Biochemist: The target is a DUF3489 domain-containing protein from an unclassified Nitrobacter.

Target sequence: MVRASAEANKRANKQTKLLDLLRRPAGATIATLVEVSGWQQHSVRGFLAGVVRKRLGLELVSSLEADQRIYRIVAAKQA

Starting nanobody, numbered sequentially along the chain: EVQLVESGGGLVQAGGSLRLSCVASGIIPSTSAMAWYRQPPGNERDWVATILRETTYYADSVKGRFTVSRDNAKNTLYLQMNSLEPEDTATYYCWDLYSNIWGQGTLVTVSS

Here is the predicted structure of the unmutated complex.
Amino acid sequence: MVRASAEANKRANKQTKLLDLLRRPAGATIATLVEVSGWQQHSVRGFLAGVVRKRLGLELVSSLEADQRIYRIVAAKQA
Amino acid sequence: EVQLVESGGGLVQAGGSLRLSCVASGIIPSTSAMAWYRQPPGNERDWVATILRETTYYADSVKGRFTVSRDNAKNTLYLQMNSLEPEDTATYYCWDLYSNIWGQGTLVTVSS
């Protein structure tokens, strides 16, 4: 079990890092998410749509800042 | 292999409360995102709530009534459901980002 998927553990760790970047006030560009994950751009965009928005239900917004598209997860209300 | 097992479902009258549990049989990092979903009879699976680190997120339909919490020492995700309504009737599933698997579900029936 623990030894069963070193690859899945690496992917999950990268996904968590991307989520952390998206939760920061500075957000992230697609280029930054690509660099941090090592994934191709289409895989990063698939993660934003499939995991962040759909699976986790999070509100992901973007804005144009200094000619760069910045993505952010909208801050959650403390339950 | 990680397995998720939901429990705590049952029959409850409207206005009642239930607490669901989702126990992981393997190791899940405490930083992994986890979510609750529900599937009403004859409908698609709907997102209910997410916990990401210490932050919780809720669907509008359950805000103020449901609370997610996590006990990392027990590898357990909880869903406290209060002020239950018949529309909350569904099979409730948990999902874990690290393993990318679903549990088998636990049925909640809220009678009017």

Structural biologist: All structures and effects on binding discussed here are computed, not measured.

Biochemist: What does T56→P do in the binder?

Structural biologist: It is predicted to be harmless but brings no gain, so the starting design remains the running best. Threonine and proline alike only graze target A76, suggesting that little contact is at stake.

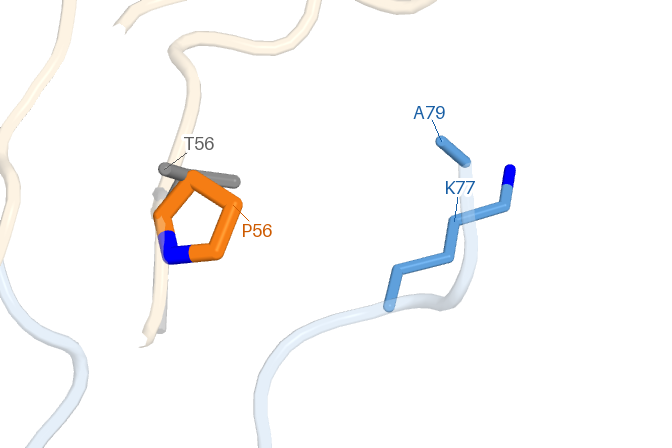
Binder T56→P near target K77 and A79, with the old side chain gray, the new one orange and target residues blue. The close-ups each come from a single predicted structure, whose polar contacts are dashed; a bond that most other predictions lack is treated as absent in the text.

Biochemist: And L52→A?

Structural biologist: That is predicted to be very harmful. The CDR2 leucine rests against target L19 and R23, and with alanine the binder cannot be placed reliably. A methyl group is probably too short to cover that patch.

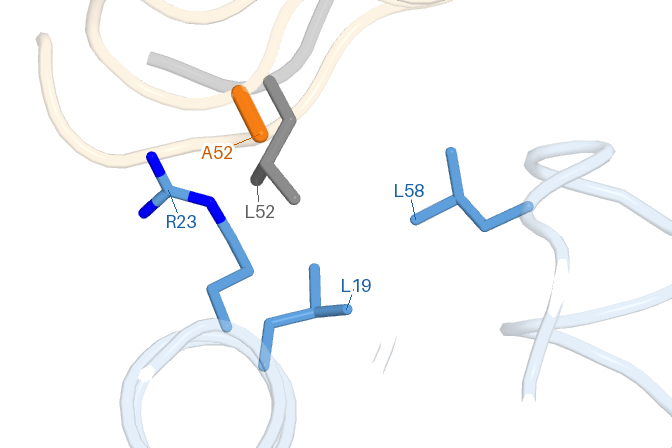
Binder L52→A with target L19, R23 and L58.

Biochemist: How about A33→Y + Y58→R?

Structural biologist: The pair is predicted to be harmless, leaving the running best unchanged. Binder A33 lies against target L56, whereas tyrosine reaches target T16 and L19 and hydrogen-bonds to D20. Binder L52 trades target L19 for L56 and L58, and binder E54 gains a salt bridge to target R23. Position 58 makes no lasting contact either way. Gains and losses may cancel.

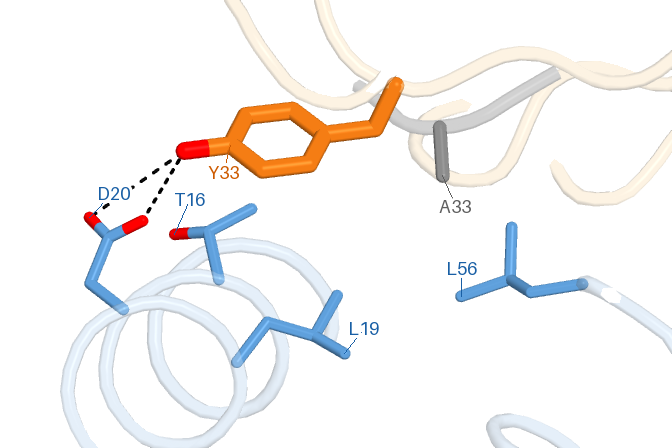
Binder A33→Y with target T16, L19, D20 and L56.

Biochemist: What comes of A33→T + R53→F + Y57→N + Y98→H?

Structural biologist: Together they are predicted to be harmful. Threonine keeps the contact with target L56, and phenylalanine exchanges a salt bridge to target D20 for packing. Asparagine gives up tyrosine's contacts with target L58 and A76 for a hydrogen bond to the G57 backbone, while histidine keeps target A12 but loses N9. Binder Y37 and W102 also lose contacts, and no single replacement can be blamed.

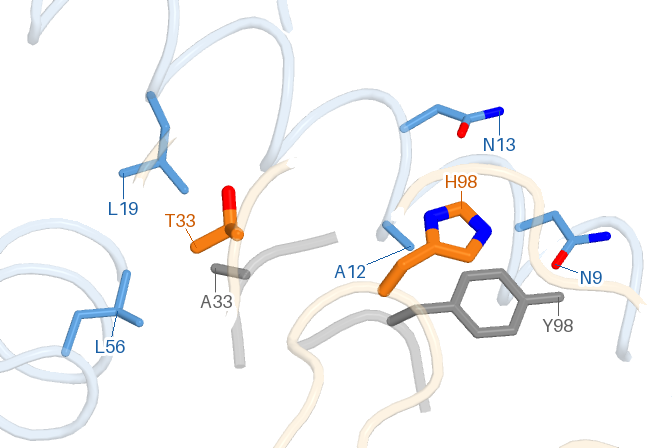
Binder Y98→H and A33→T with target N9, A12, N13, L19 and L56.

Biochemist: And S30→N + T31→S + R53→F + L97→M?

Structural biologist: This variant is predicted to be helpful and becomes the running best. Binder R53 paired with target D20 but sat near the equally positive R23. Phenylalanine removes that repulsion and lies across target T16, L19, D20 and R23. In CDR3, leucine met target Q15, and the flexible methionine also reaches L19 and V51. Binder N30 and S31 make no lasting contact, though neighboring S32 now nestles against target T16. Better nonpolar coverage is a plausible reason, but the credit belongs to the set.

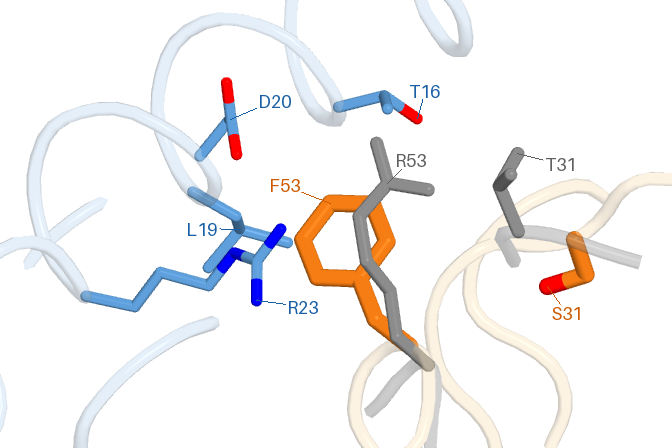
Binder R53→F and T31→S with target T16, L19, D20 and R23.

Biochemist: On that background, what does S32→A + T50→V do?

Structural biologist: It is predicted to be very harmful. Binder S32 hydrogen-bonds to target T16, and binder T50 to the backbone of target L56. Each replacement removes a hydroxyl, and no dependable binding arrangement emerges. Either lost bond, or both, may be responsible.

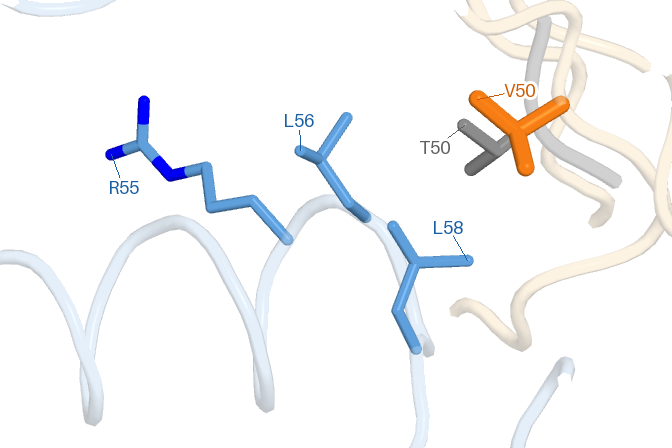
Binder T50→V with target R55, L56 and L58.

Biochemist: What about A35→F + L52→R?

Structural biologist: This too is predicted to be very harmful, with the binder's placement left uncertain. Binder A35 only brushes target R55 and may have no room for a ring. Arginine, meanwhile, brings charge to where leucine covered the nonpolar target L19. Either could spoil the fit.

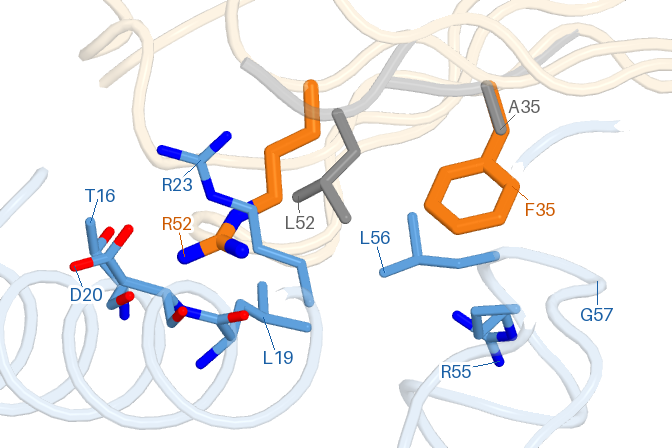
Binder L52→R and A35→F, laid onto the earlier design's pose, with target L19, D20, R23, R55 and L56.

Biochemist: How does F53→Y + M97→Q + Y98→V + N100→Q fare?

Structural biologist: The combination is predicted to be strongly harmful. Of phenylalanine's partners, tyrosine retains only target R23. Both glutamines hydrogen-bond to target Q15, but methionine's packing against L19 and V51 is gone. Valine loses target N9, and binder S32 lets go of target T16. The new polar bonds apparently cannot repay the losses.

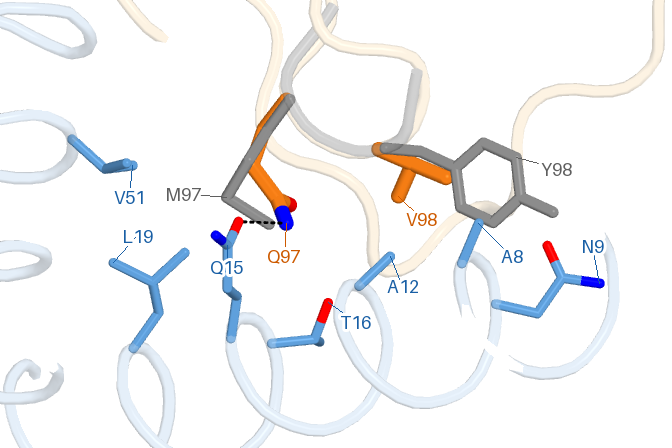
Binder M97→Q and Y98→V with target N9, A12, Q15, L19 and V51.

Biochemist: And F53→L + M97→F?

Structural biologist: These are predicted to be very harmful. The old side chains both met target L19, and the variant gives no trustworthy complex from which to read new contacts. Both replacements are nonpolar, so shape seems to matter as well as hydrophobicity.

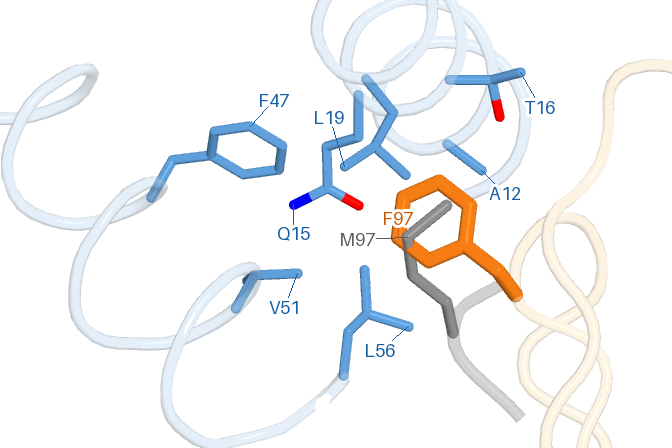
Binder M97→F with target Q15, L19, F47, V51 and L56.

Biochemist: What happens with L52→V?

Structural biologist: Valine is predicted to be harmful. Like leucine it touches target L19, but binder F53 loses its own contact there. The shorter, beta-branched side chain may support the patch less well, consistent with the larger penalty for alanine.

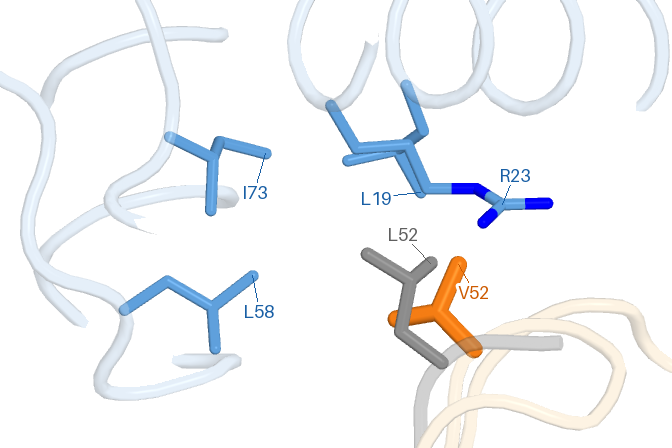
Binder L52→V with target L19, R23, L58 and I73.

Biochemist: And M97→Y?

Structural biologist: It is predicted to be very harmful. Tyrosine hydrogen-bonds to target Q15, keeps V51 and adds R55 and L56, but leaves L19. The binder shifts, gaining some contacts while its S32 parts from target T16 and its A33 from target L56. The rigid ring probably cannot settle where methionine does.

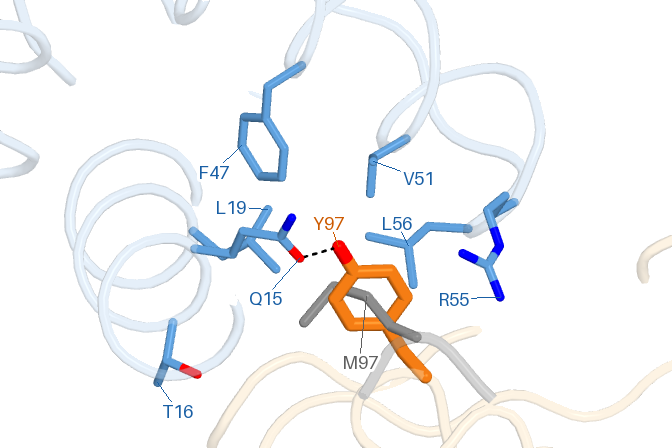
Binder M97→Y with target Q15, L19, V51, R55 and L56.

Biochemist: What of F53→Y + Y57→M + Y58→K + N100→T?

Structural biologist: That set is predicted to be severely harmful. Binder F53 covered the target helix around L19, and binder Y57 lay against target L58, I73 and A76, while the other two were marginal. Disturbing those two rings is a reasonable suspicion, but the new complex is too uncertain to confirm it.

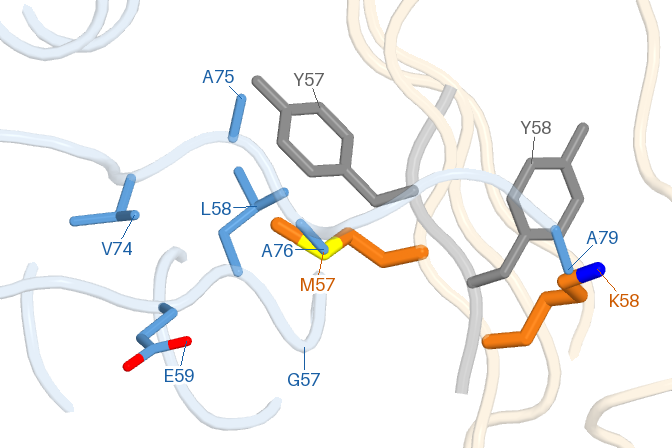
Binder Y57→M and Y58→K with target G57, L58, A75, A76 and A79.

Biochemist: How about F53→D alone?

Structural biologist: Aspartate is predicted to be very harmful. It forms a salt bridge with target R23, and binder T55 regains a hydrogen bond there. However, the ring's packing disappears and a negative charge now sits beside target D20. With opposite charges adjacent on the target, either sign meets a repelling neighbor, which may explain why phenylalanine suits the site.

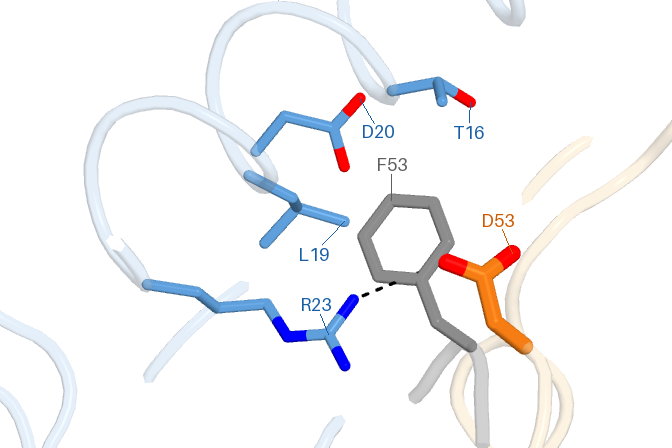
Binder F53→D with target T16, L19, D20 and R23.

Biochemist: And A35→L?

Structural biologist: This replacement is predicted to be strongly harmful. Alanine hardly reaches target R55, whereas leucine presses against R55 and L56. In exchange, binder Y37 stops packing against target R55 and binder M97 loses target V51. The added bulk seems to crowd out existing contacts.

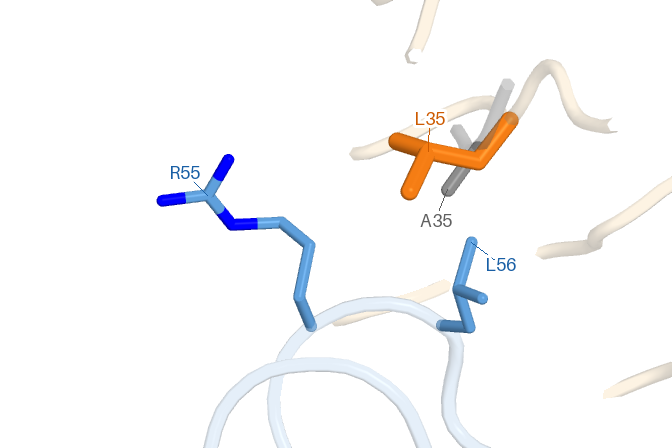
Binder A35→L with target R55 and L56.

Biochemist: What does Y98→A do?

Structural biologist: It is predicted to be helpful and joins the running best. Tyrosine hydrogen-bonded to target N9 and lay against N9 and A12, while alanine merely skims target A12 and Q15. The contacts do not explain the improvement.

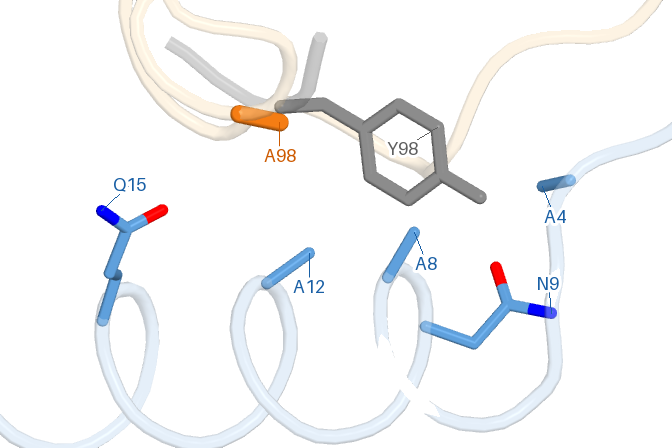
Binder Y98→A with target A4, A8, N9, A12 and Q15.

Biochemist: From there, M34→Q + L52→M?

Structural biologist: The pair is predicted to be helpful, and both are carried forward. Leucine touched target L19, and methionine extends to R23, L58 and I73 as well, although binder E54 loses its salt bridge to target R23. Position 34 has no lasting target contact before or after. Longer nonpolar reach is the likely explanation, but an indirect contribution from glutamine cannot be excluded.

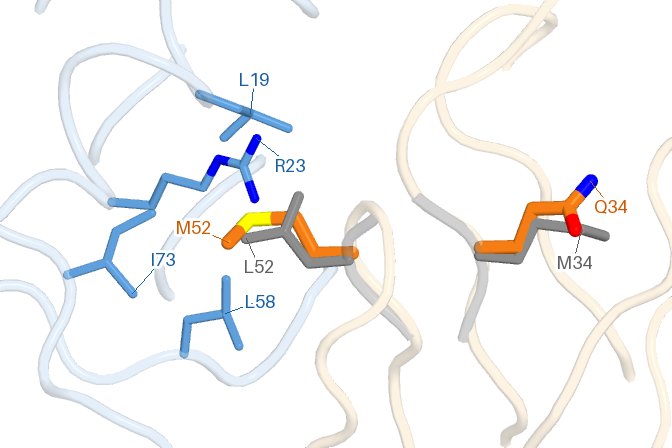
Binder L52→M and M34→Q with target L19, R23, L58 and I73.

Biochemist: What about A33→R?

Structural biologist: Arginine is predicted to be very harmful. Alanine sat against target L56, and the variant finds no reliable placement. Tyrosine was tolerated here in an earlier background, so burying a charge is a likelier problem than size alone.

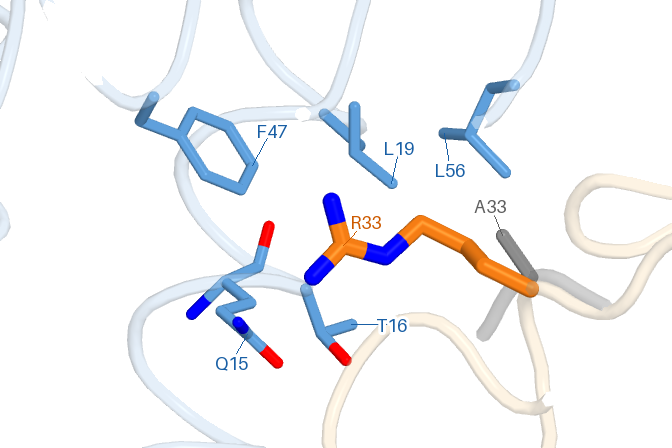
Binder A33→R, laid onto the earlier design's pose, with target Q15, T16, L19, F47 and L56.

Biochemist: And N30→L + F53→Y?

Structural biologist: Together they are predicted to be very harmful. Leucine loses asparagine's faint contact with target N9 and A12, and tyrosine keeps only target T16. The backbone of binder S31 bonds to that threonine in place of binder S32, while binder M52 loses target I73. The extra hydroxyl may displace the ring, though this replacement never appears alone.

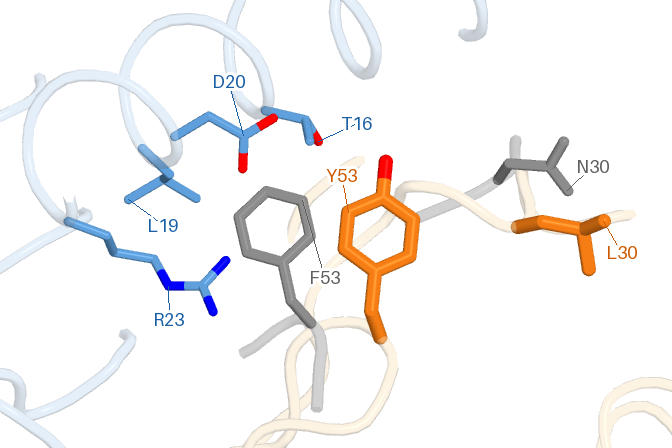
Binder F53→Y and N30→L with target T16, L19, D20 and R23.

Biochemist: How does I27→M + N30→D + S32→N + Y57→I fare?

Structural biologist: It is predicted to be strongly harmful. Position 27 moves from grazing target S5 to resting on R3, aspartate makes no lasting contact, and position 57 keeps target L58 but swaps A76 for A75. Asparagine loses serine's hydrogen bond to target T16, while binder N100 gains one to target R55. Losing the serine bond recurs in poor variants, but its effect is not isolated.

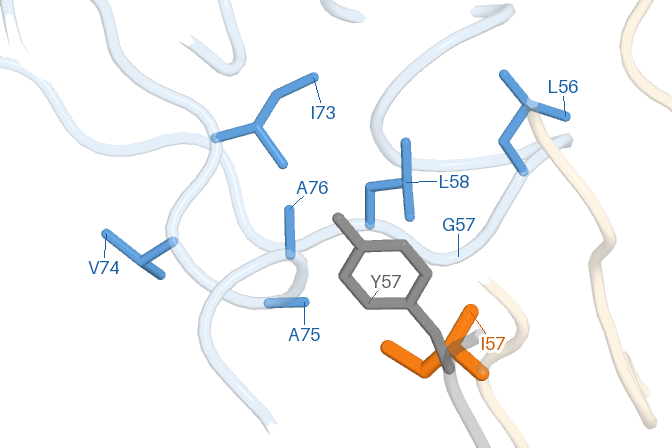
Binder Y57→I with target L58, I73, A75 and A76.

Biochemist: Which design is best overall?

Structural biologist: The one carrying S30→N + T31→S + M34→Q + L52→M + R53→F + L97→M + Y98→A. Relative to the start, this combination is predicted to be very helpful.

Final sequence: EVQLVESGGGLVQAGGSLRLSCVASGIIPNSSAQAWYRQPPGNERDWVATIMFETTYYADSVKGRFTVSRDNAKNTLYLQMNSLEPEDTATYYCWDMASNIWGQGTLVTVSS

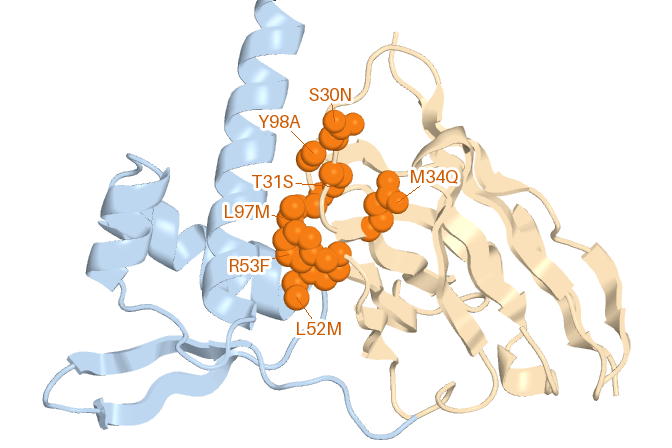
The whole final complex, with the target pale blue, the binder pale orange and side chains that differ from the start as orange spheres.

Biochemist: So what does this target want from a binder?

Structural biologist: The predictions favor well-shaped nonpolar coverage around target L19. That means a long, flexible side chain such as methionine at binder position 52, phenylalanine at 53, and methionine at 97, which in the final design meets target Q15, L19, F47 and V51.

They also favor preserving the grip on the target's K54 to G57 stretch. Binder Y37, W47 and T50 hydrogen-bond to its backbone, while binder W95 and W102 lie against target R55. Of these, only T50 is varied, so the case rests mostly on modelled contacts. Small hydroxyl-bearing residues at binder positions 32 and 50 and tyrosine at 57 look worth keeping, and alanine is favored at 35 and 98.

The predictions disfavor shortening binder position 52, adding bulk at 35, or placing arginine at 33, aspartate or probably tyrosine at 53, or an aromatic ring at 97. In these models, a new hydrogen bond or salt bridge does not make up for disturbing the nonpolar fit.